Designing a minibinder against a DjlA N-terminal domain protein

The target is a co-chaperone DjlA N-terminal domain-containing protein.

Target sequence: MIQSLQRKLQDMMAPGEAPEKAEPTLALATAVLLFEVARADYRLEEAEEVRLGEILAERFDLPEGEVAALVRRARGETETAVDHHRFVRQVRDGCDYRERCELVRLMWSLALSDGHKDALEEHRIRRLAELLHVSHGDFIRAKLSEEGERSG

Starting binder: SNFMKTIKWEVDEIIFIVRFVSKKYVEFAVRNKESGIVKALQMPKKDALKFLNGDKVNYPSFKKTFGGSLSEEEMKLLIKIFAELAKKLLQ

Modelled complex:
């Protein structure tokens, strides 16, 4: 029984299997939103990619290989997704207010990781914070906190 | 911020996983070790406990996520595996 179960599960997750249309995991939704903060062409600077991986590994207790796969999946979703609403919804429904505030802080940490301030990244973070129902005051506190840590 | 707790059980090329992904949600997941591909279902903690104790409300979602070619007996075994892992996660 266990061998049959294990074999069938292994076959359902073979490399050639198409990804599902099921609701995204919280980890995938978080990764997509963080990636969306990055540059408009959805390319990450080396520092941003390292920081994104660190954020995901710590937030979700993920091994390195799973983080790498998650980042690849998130990049694909941000390049091809027609409906980003499902990722916002998953975070909004799956995280309490403090967890959503923390995500906004992590968005700032990612945006500042290469040492370059980008007005487009700030605009994207502000819009995402609004969609996540994070107050403008907490959005600003997150920005100032991360700018202070970087300059220190 | 909170540490997320994870309990895993590896059997050959499959890793069975139960973990907290937020204060509200538990995730049941299976990962193919070789490919890295994951199938996962998340539900609120209260619903997860009911599901693992036999409540049928979330069974359609569970079957959609993991069912495929699994027999009903294999589905029951998978739920039992997740239940044992969840017991360790909640300690």
């Amino acid at each position: 029984m266990i061998q049959s179960l294990q074999r069938k599960l292994q076959d359902m997750m073979a490399p050639g299997e198409a990804p599902e249309k099921a609701e995204p995991t919280l980890a995938l939704a978080t990764a997509v939103l963080l990636f969306e903060v990055a540059r408009a062409d959805y390319r990450l600077e080396e520092a941003e990619e390292v920081r994104l991986g660190e954020i995901l590994a710590e937030r979700f207790d993920l091994p390195e290989g799973e983080v790498a796969a998650l980042v690849r999946r998130a990049r694909g979703e941000t390049e091809t997704a027609v409906d980003h609403h499902r990722f916002v919804r998953q975070v909004r429904d799956g995280c309490d207010y403090r967890e959503r505030c923390e995500l906004v802080r992590l968005m700032w940490s990612l945006a500042l990781s290469d040492g370059h301030k980008d007005a487009l990244e700030e605009h994207r973070i502000r819009r995402l914070a609004e969609l996540l129902h994070v107050s403008h005051g907490d959005f600003i506190r997150a920005k100032l906190s991360e700018e202070g840590e970087r300059s220190g | 911020s909170n540490f997320m707790k994870t309990i895993k059980w590896e059997v050959d090329e499959i890793i069975f996983i139960v973990r907290f992904v937020s204060k509200k949600y538990v995730e049941f997941a299976v990962r193919n070790k070789e490919s890295g591909i994951v199938k996962a279902l998340q539900m609120p903690k209260k619903d997860a406990l009911k599901f693992l104790n036999g409540d049928k409300v979330n069974y359609p979602s569970f079957k959609k996520t993991f069912g495929g070619s699994l027999s009903e007996e294999e589905m029951k075994l998978l739920i039992k595996i997740f239940a044992e892992l969840a017991k360790k996660l909640l300690q």

All structures here are modeled, so every effect on binding is a prediction, not a measurement.

The first candidate makes the substitutions E13R and I37Q in the starting binder. Predicted binding is much weaker. Originally, loop residue E13 lies against target Q10, and I37, on strand 4, rests on target M13. The variant cannot be placed reliably, so its contacts are unknown. Polar glutamine may be a poorer partner for methionine than isoleucine is, but the charge reversal at position 13 could also contribute. The starting binder remains the working design.

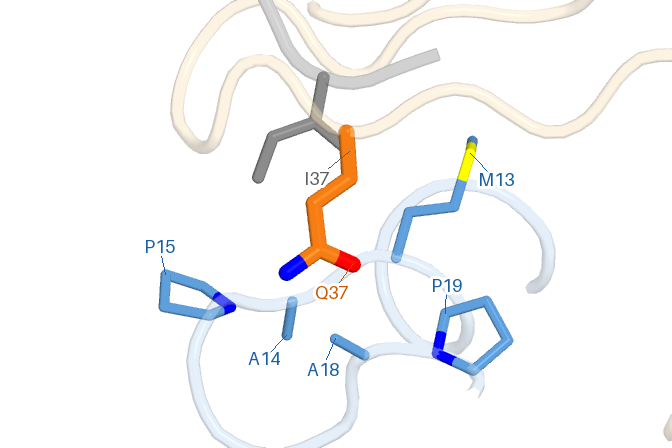
I37Q near target M13, A14 and P15, with the old side chain gray, the new one orange and target residues blue. Only one of the repeated predictions is pictured each time, with dashes for its possible hydrogen bonds; a bond that most other predictions lack is treated as absent in the text.

Next come M4E and W9K, which are expected to reduce affinity sharply. The binder's M4 lies against target R59, while W9, on strand 1, only grazes target I2. Both hydrophobic side chains become charged, and no dependable binding arrangement emerges. Glutamate could in principle pair with arginine, but nothing here shows that it does. Neither substitution is kept.

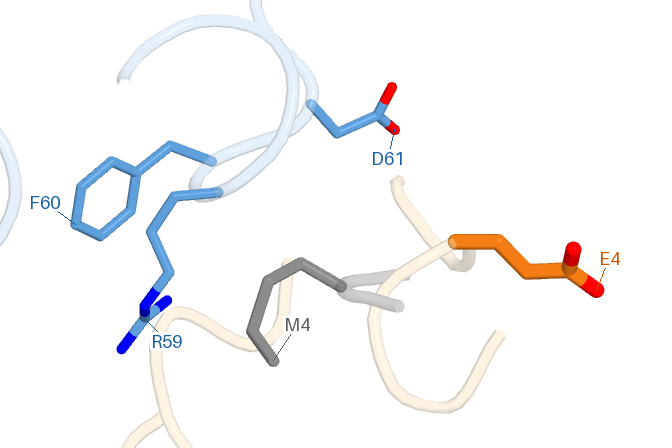
M4E, overlaid on the earlier design's pose, near target R59, F60 and D61.

With N32D and Q42E, predicted binding is greatly reduced. In the working design, N32 on strand 3 hydrogen bonds to the backbone of target Q10 and touches M13. Q42 on strand 4 lies against target T25 and L26 and hydrogen bonds to Q90 and the L26 backbone. The variant's position is uncertain. Turning amides into carboxylates preserves shape but removes hydrogen bond donors and adds charge, which may be costly at either site. The pair is dropped.

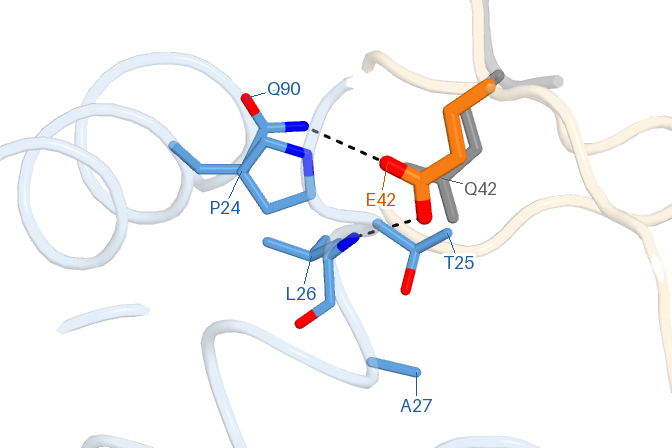
Q42E beside target T25, L26 and Q90.

The following candidate carries G67S and L78F, and its predicted binding is weaker. Binder loop position 67 only brushes target M12 with either residue. On helix 3, L78 touches target L5, and phenylalanine reaches L9 as well. Elsewhere, binder K24 gains contact with target C95 and K39 forms a salt bridge with target E20, but V30 loses target L9 and E74 loses target L5. The larger ring may displace its neighbors, or serine may constrain the loop. The working design stays unchanged.

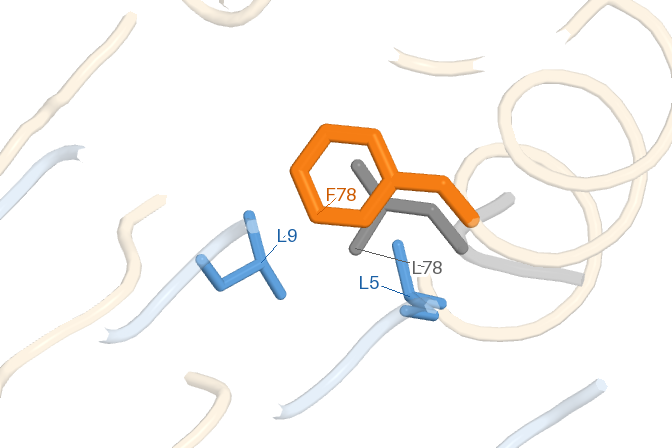
L78F with target L5 and L9.

E13S together with V30R is expected to lower affinity severely. Binder E13 touches target Q10, and V30, on strand 3, sits against target L9 and M13. No trustworthy complex is obtained for the variant. A plausible cause is the long, charged arginine, which would be hard to accommodate between two hydrophobic residues, although the serine is not tested separately. Both are discarded.

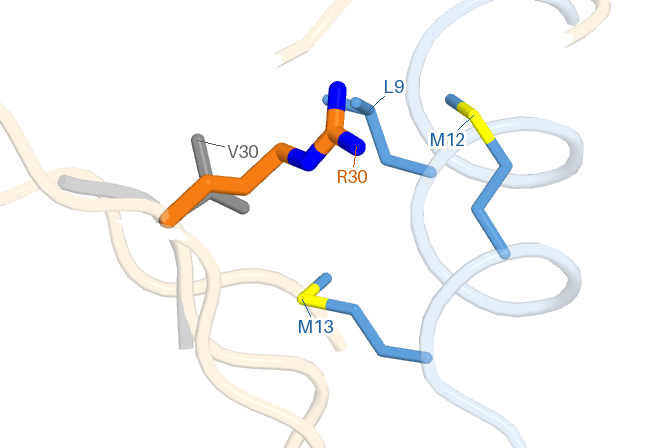
V30R, overlaid on the earlier design's pose, near target L9, M12 and M13.

For S22R with R31K, predicted binding is far weaker. At the end of strand 2, S22 hydrogen bonds to the backbone of target G94, while R31 on strand 3 forms a salt bridge with target E66. The variant has no well-defined placement. Arginine may be too large for a spot where serine approaches the target backbone, and lysine keeps the charge at position 31 but alters its reach. Neither is carried forward.

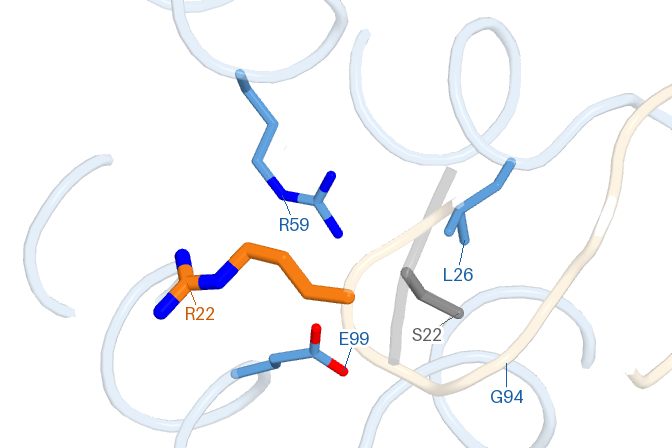
S22R, overlaid on the earlier design's pose, near target L26, R59, G94 and E99.

Another candidate combines Q42L and E74D. Predicted binding falls steeply. Binder Q42 hydrogen bonds to target Q90 and the L26 backbone, which a leucine side chain cannot do. E74, on helix 3, touches target L5, hydrogen bonds to S4 and forms a salt bridge with K8. The shorter aspartate may not reach all these partners, but the modeled complex is too uncertain to tell. The working design is retained.

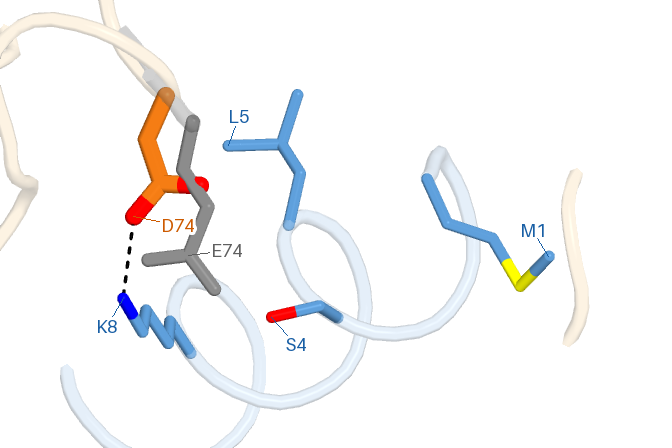
E74D beside target M1, S4, L5 and K8.

S22R returns, now with I37V, and the pair is expected to reduce affinity greatly. Again the binder cannot be positioned with confidence. Arginine replaces the serine bonded to target G94, while valine offers target M13 slightly less hydrophobic surface than isoleucine. Two large losses with fairly conservative partners cast suspicion on S22R, without isolating it. This candidate is set aside.

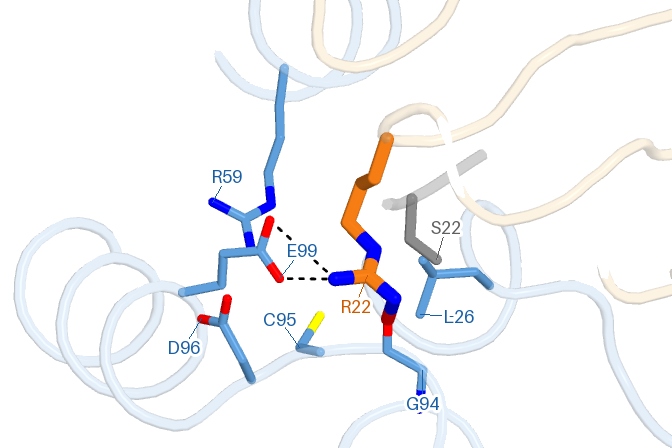
S22R near target G94, C95, D96 and E99.

M4F and E13K are tried next, and predicted binding is improved. Where M4 lay against target R59, F4 only skims R59 and E99. K13 keeps the contact with target Q10, and binder K24 gains one with target C95. These small shifts do not clearly explain the gain. They do show that position 13 can hold a positive charge, which hints that I37Q was the larger problem in the first candidate. Both substitutions enter the working design.

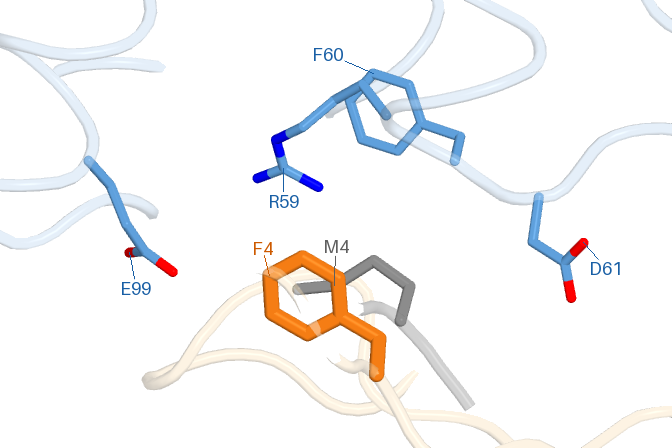
M4F near target R59, F60, D61 and E99.

Adding N32F and E73D makes predicted binding much weaker. F32 touches target Q10 and M13 but lacks the hydrogen bond that asparagine made to the Q10 backbone. On helix 3, D73 touches target M1 just as E73 did. The lost bond or the ring's bulk could be responsible, though E73D cannot be excluded. The working design keeps N32 and E73.

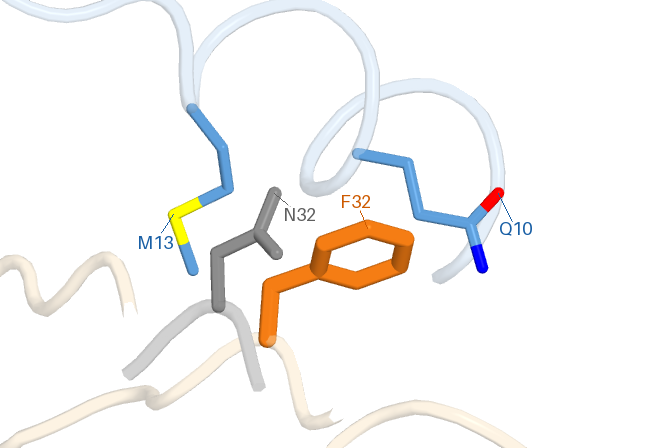
N32F with target Q10 and M13.

The next candidate has K24E and S35H, both in binder loops. It is expected to reduce affinity substantially. K24 lies along target G94, C95 and D96, and S35 hydrogen bonds to the backbone of target M13. The variant's contacts cannot be read reliably. Glutamate may be repelled by target D96, and histidine may not fit where the small serine does. Neither is adopted.

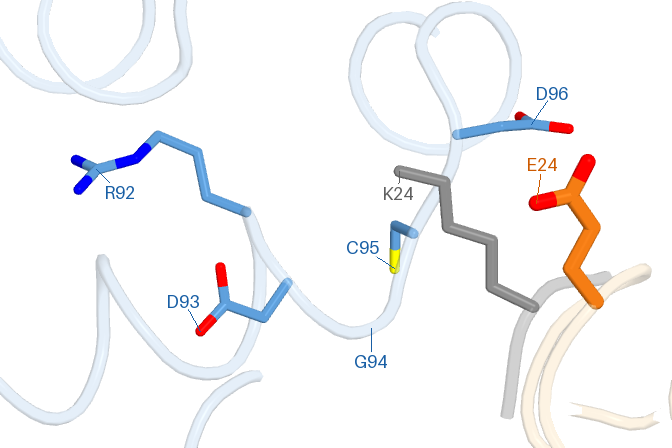
K24E near target D93, G94, C95 and D96.

With I37Y and Q42M, both on strand 4, predicted binding is greatly reduced. I37 rests on target M13 and P15, while Q42 touches T25 and L26 and hydrogen bonds to the L26 backbone. No convincing placement is found for the variant. Tyrosine may crowd the first site, and methionine removes a polar group from the second. The working design stands.

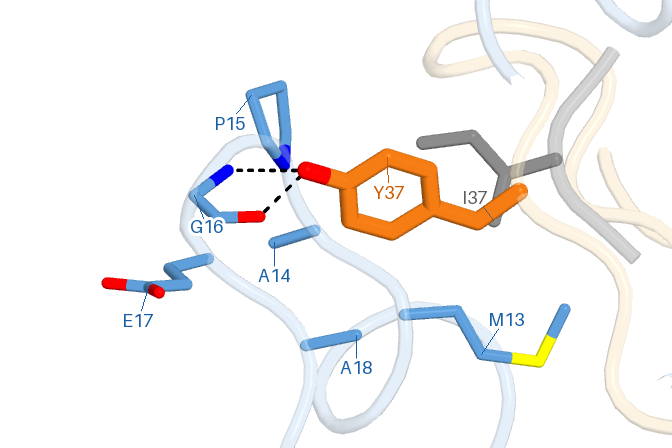
I37Y near target M13, A14 and P15.

Also on strand 4, K39Y and A40P are expected to enhance affinity. Y39 keeps lysine's contacts with target M12 and M13 and adds a hydrogen bond to the M12 backbone. P40 settles against target T25, which alanine scarcely reached. Elsewhere, binder V11 gains target I2, I14 trades target L9 for M13, and binder E27 approaches the like-charged target E66. An aromatic ring suits methionines, and proline may fill a gap, so either could contribute. Both join the working design.

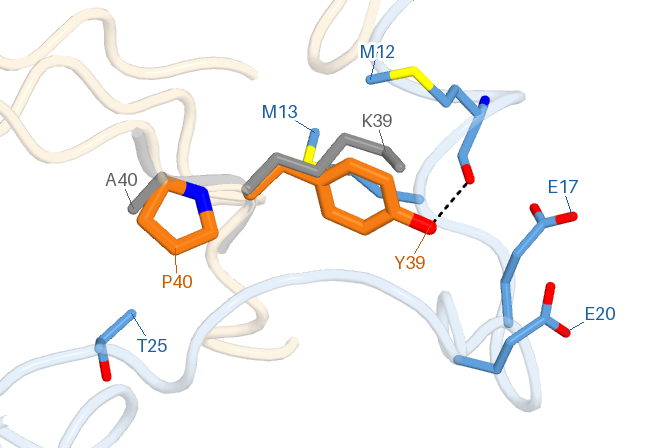
K39Y and A40P with target M12, M13 and T25.

When D12G and Y25I are introduced, predicted binding is stronger. Loop residue D12 touched and hydrogen bonded to target Q6, which glycine hardly contacts. I25, on strand 3, rests on target G94 as tyrosine did. Binder I14 moves back from target M13 to L9, S35 gains target P15, and R19 exchanges its salt bridge with target E66 for a hydrogen bond to the F60 backbone. Binder E27 is no longer close to target E66. The benefit may therefore come from a general reseating that outweighs the lost bonds. This becomes the working design.

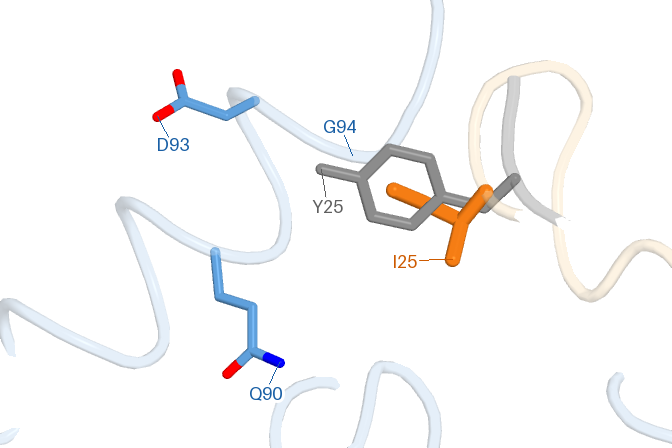
Y25I near target Q90, D93 and G94.

K23S with Q42D leaves predicted binding essentially unchanged. Binder loop residue K23 formed a salt bridge with target D96. Serine instead hydrogen bonds to D96 and E99, and the bond from the binder backbone to E99 persists. D42 retains glutamine's contact with target T25 and a hydrogen bond to the L26 backbone. Negative charge is thus tolerated here, so charge at position 42 alone is a doubtful explanation for the earlier N32D and Q42E result. The pair is not kept.

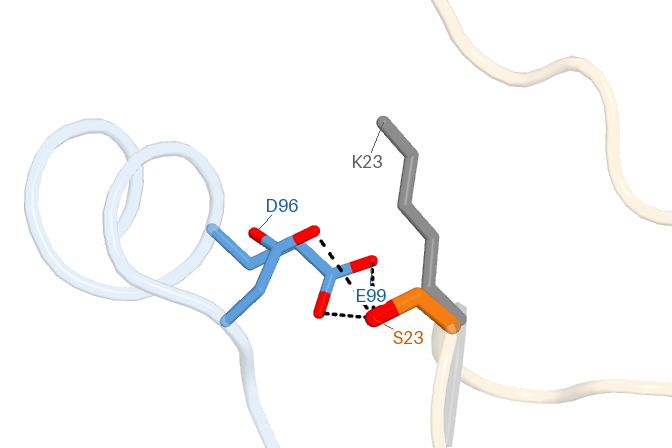
K23S with target D96 and E99.

Pairing K8E with K23S also gives about the same predicted binding. Binder position 8, on strand 1, has no consistent target contact with either residue. S23 again hydrogen bonds to target D96 and E99, apparently compensating for the salt bridge. Binder R19 switches from the target F60 backbone back to E66. The working design is left as it is.

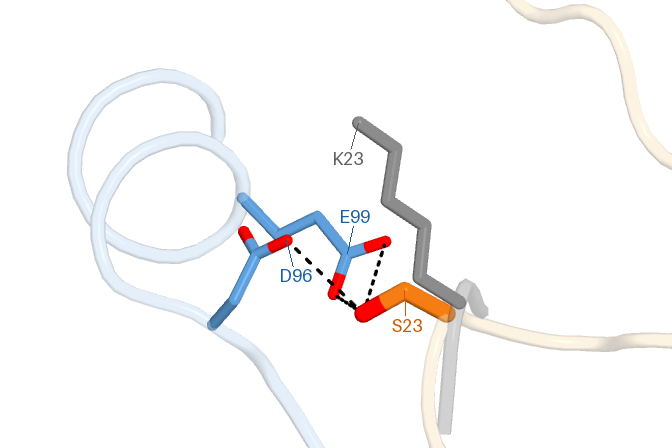
K23S beside target D96 and E99.

The best design overall carries M4F, D12G, E13K, Y25I, K39Y and A40P. Its predicted binding is much stronger than that of the starting binder, and its interface is modeled with confidence.

Final binder: SNFFKTIKWEVGKIIFIVRFVSKKIVEFAVRNKESGIVYPLQMPKKDALKFLNGDKVNYPSFKKTFGGSLSEEEMKLLIKIFAELAKKLLQ

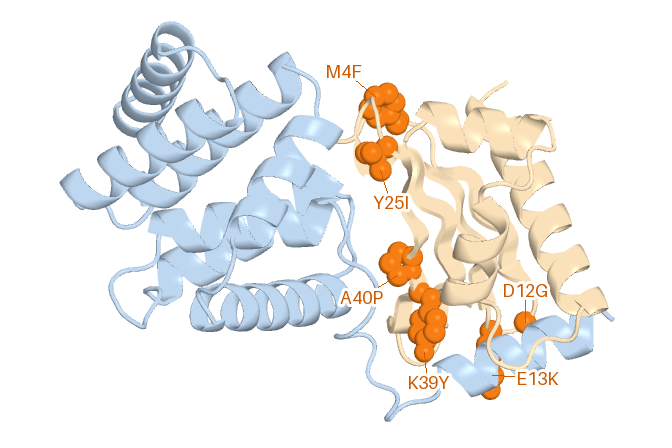
The whole final complex, with the target pale blue, the binder pale orange and side chains that differ from the start as orange spheres.

Because the substitutions came in pairs, preferences at single positions remain inferences. The predictions favor hydrophobic cover for the target's N-terminal helix: binder W9, V11, L70, L77 and L78 around I2 and L5, and I14, F16, V30, I37 and Y39 around L9, M12 and M13. Polar residues border this surface, with binder E74 reaching target S4 and K8, S35 bonding to the M13 backbone, and N32 lying against M13.

On the other side, the predictions favor binder V21 against target L26, P40 against T25, and a polar residue, glutamine or aspartate, at position 42. Near target G94, D96 and E99, they favor a small serine at binder position 22, lysine or serine at 23, lysine at 24 and isoleucine at 25.

The changes to avoid, judging by their pairs, are charge or polarity at binder positions 30 and 37, extra bulk at 22, 32, 35, 37 and 78, acidic residues at 24 and 32, a hydrophobic residue at 42, and a shorter side chain at 74.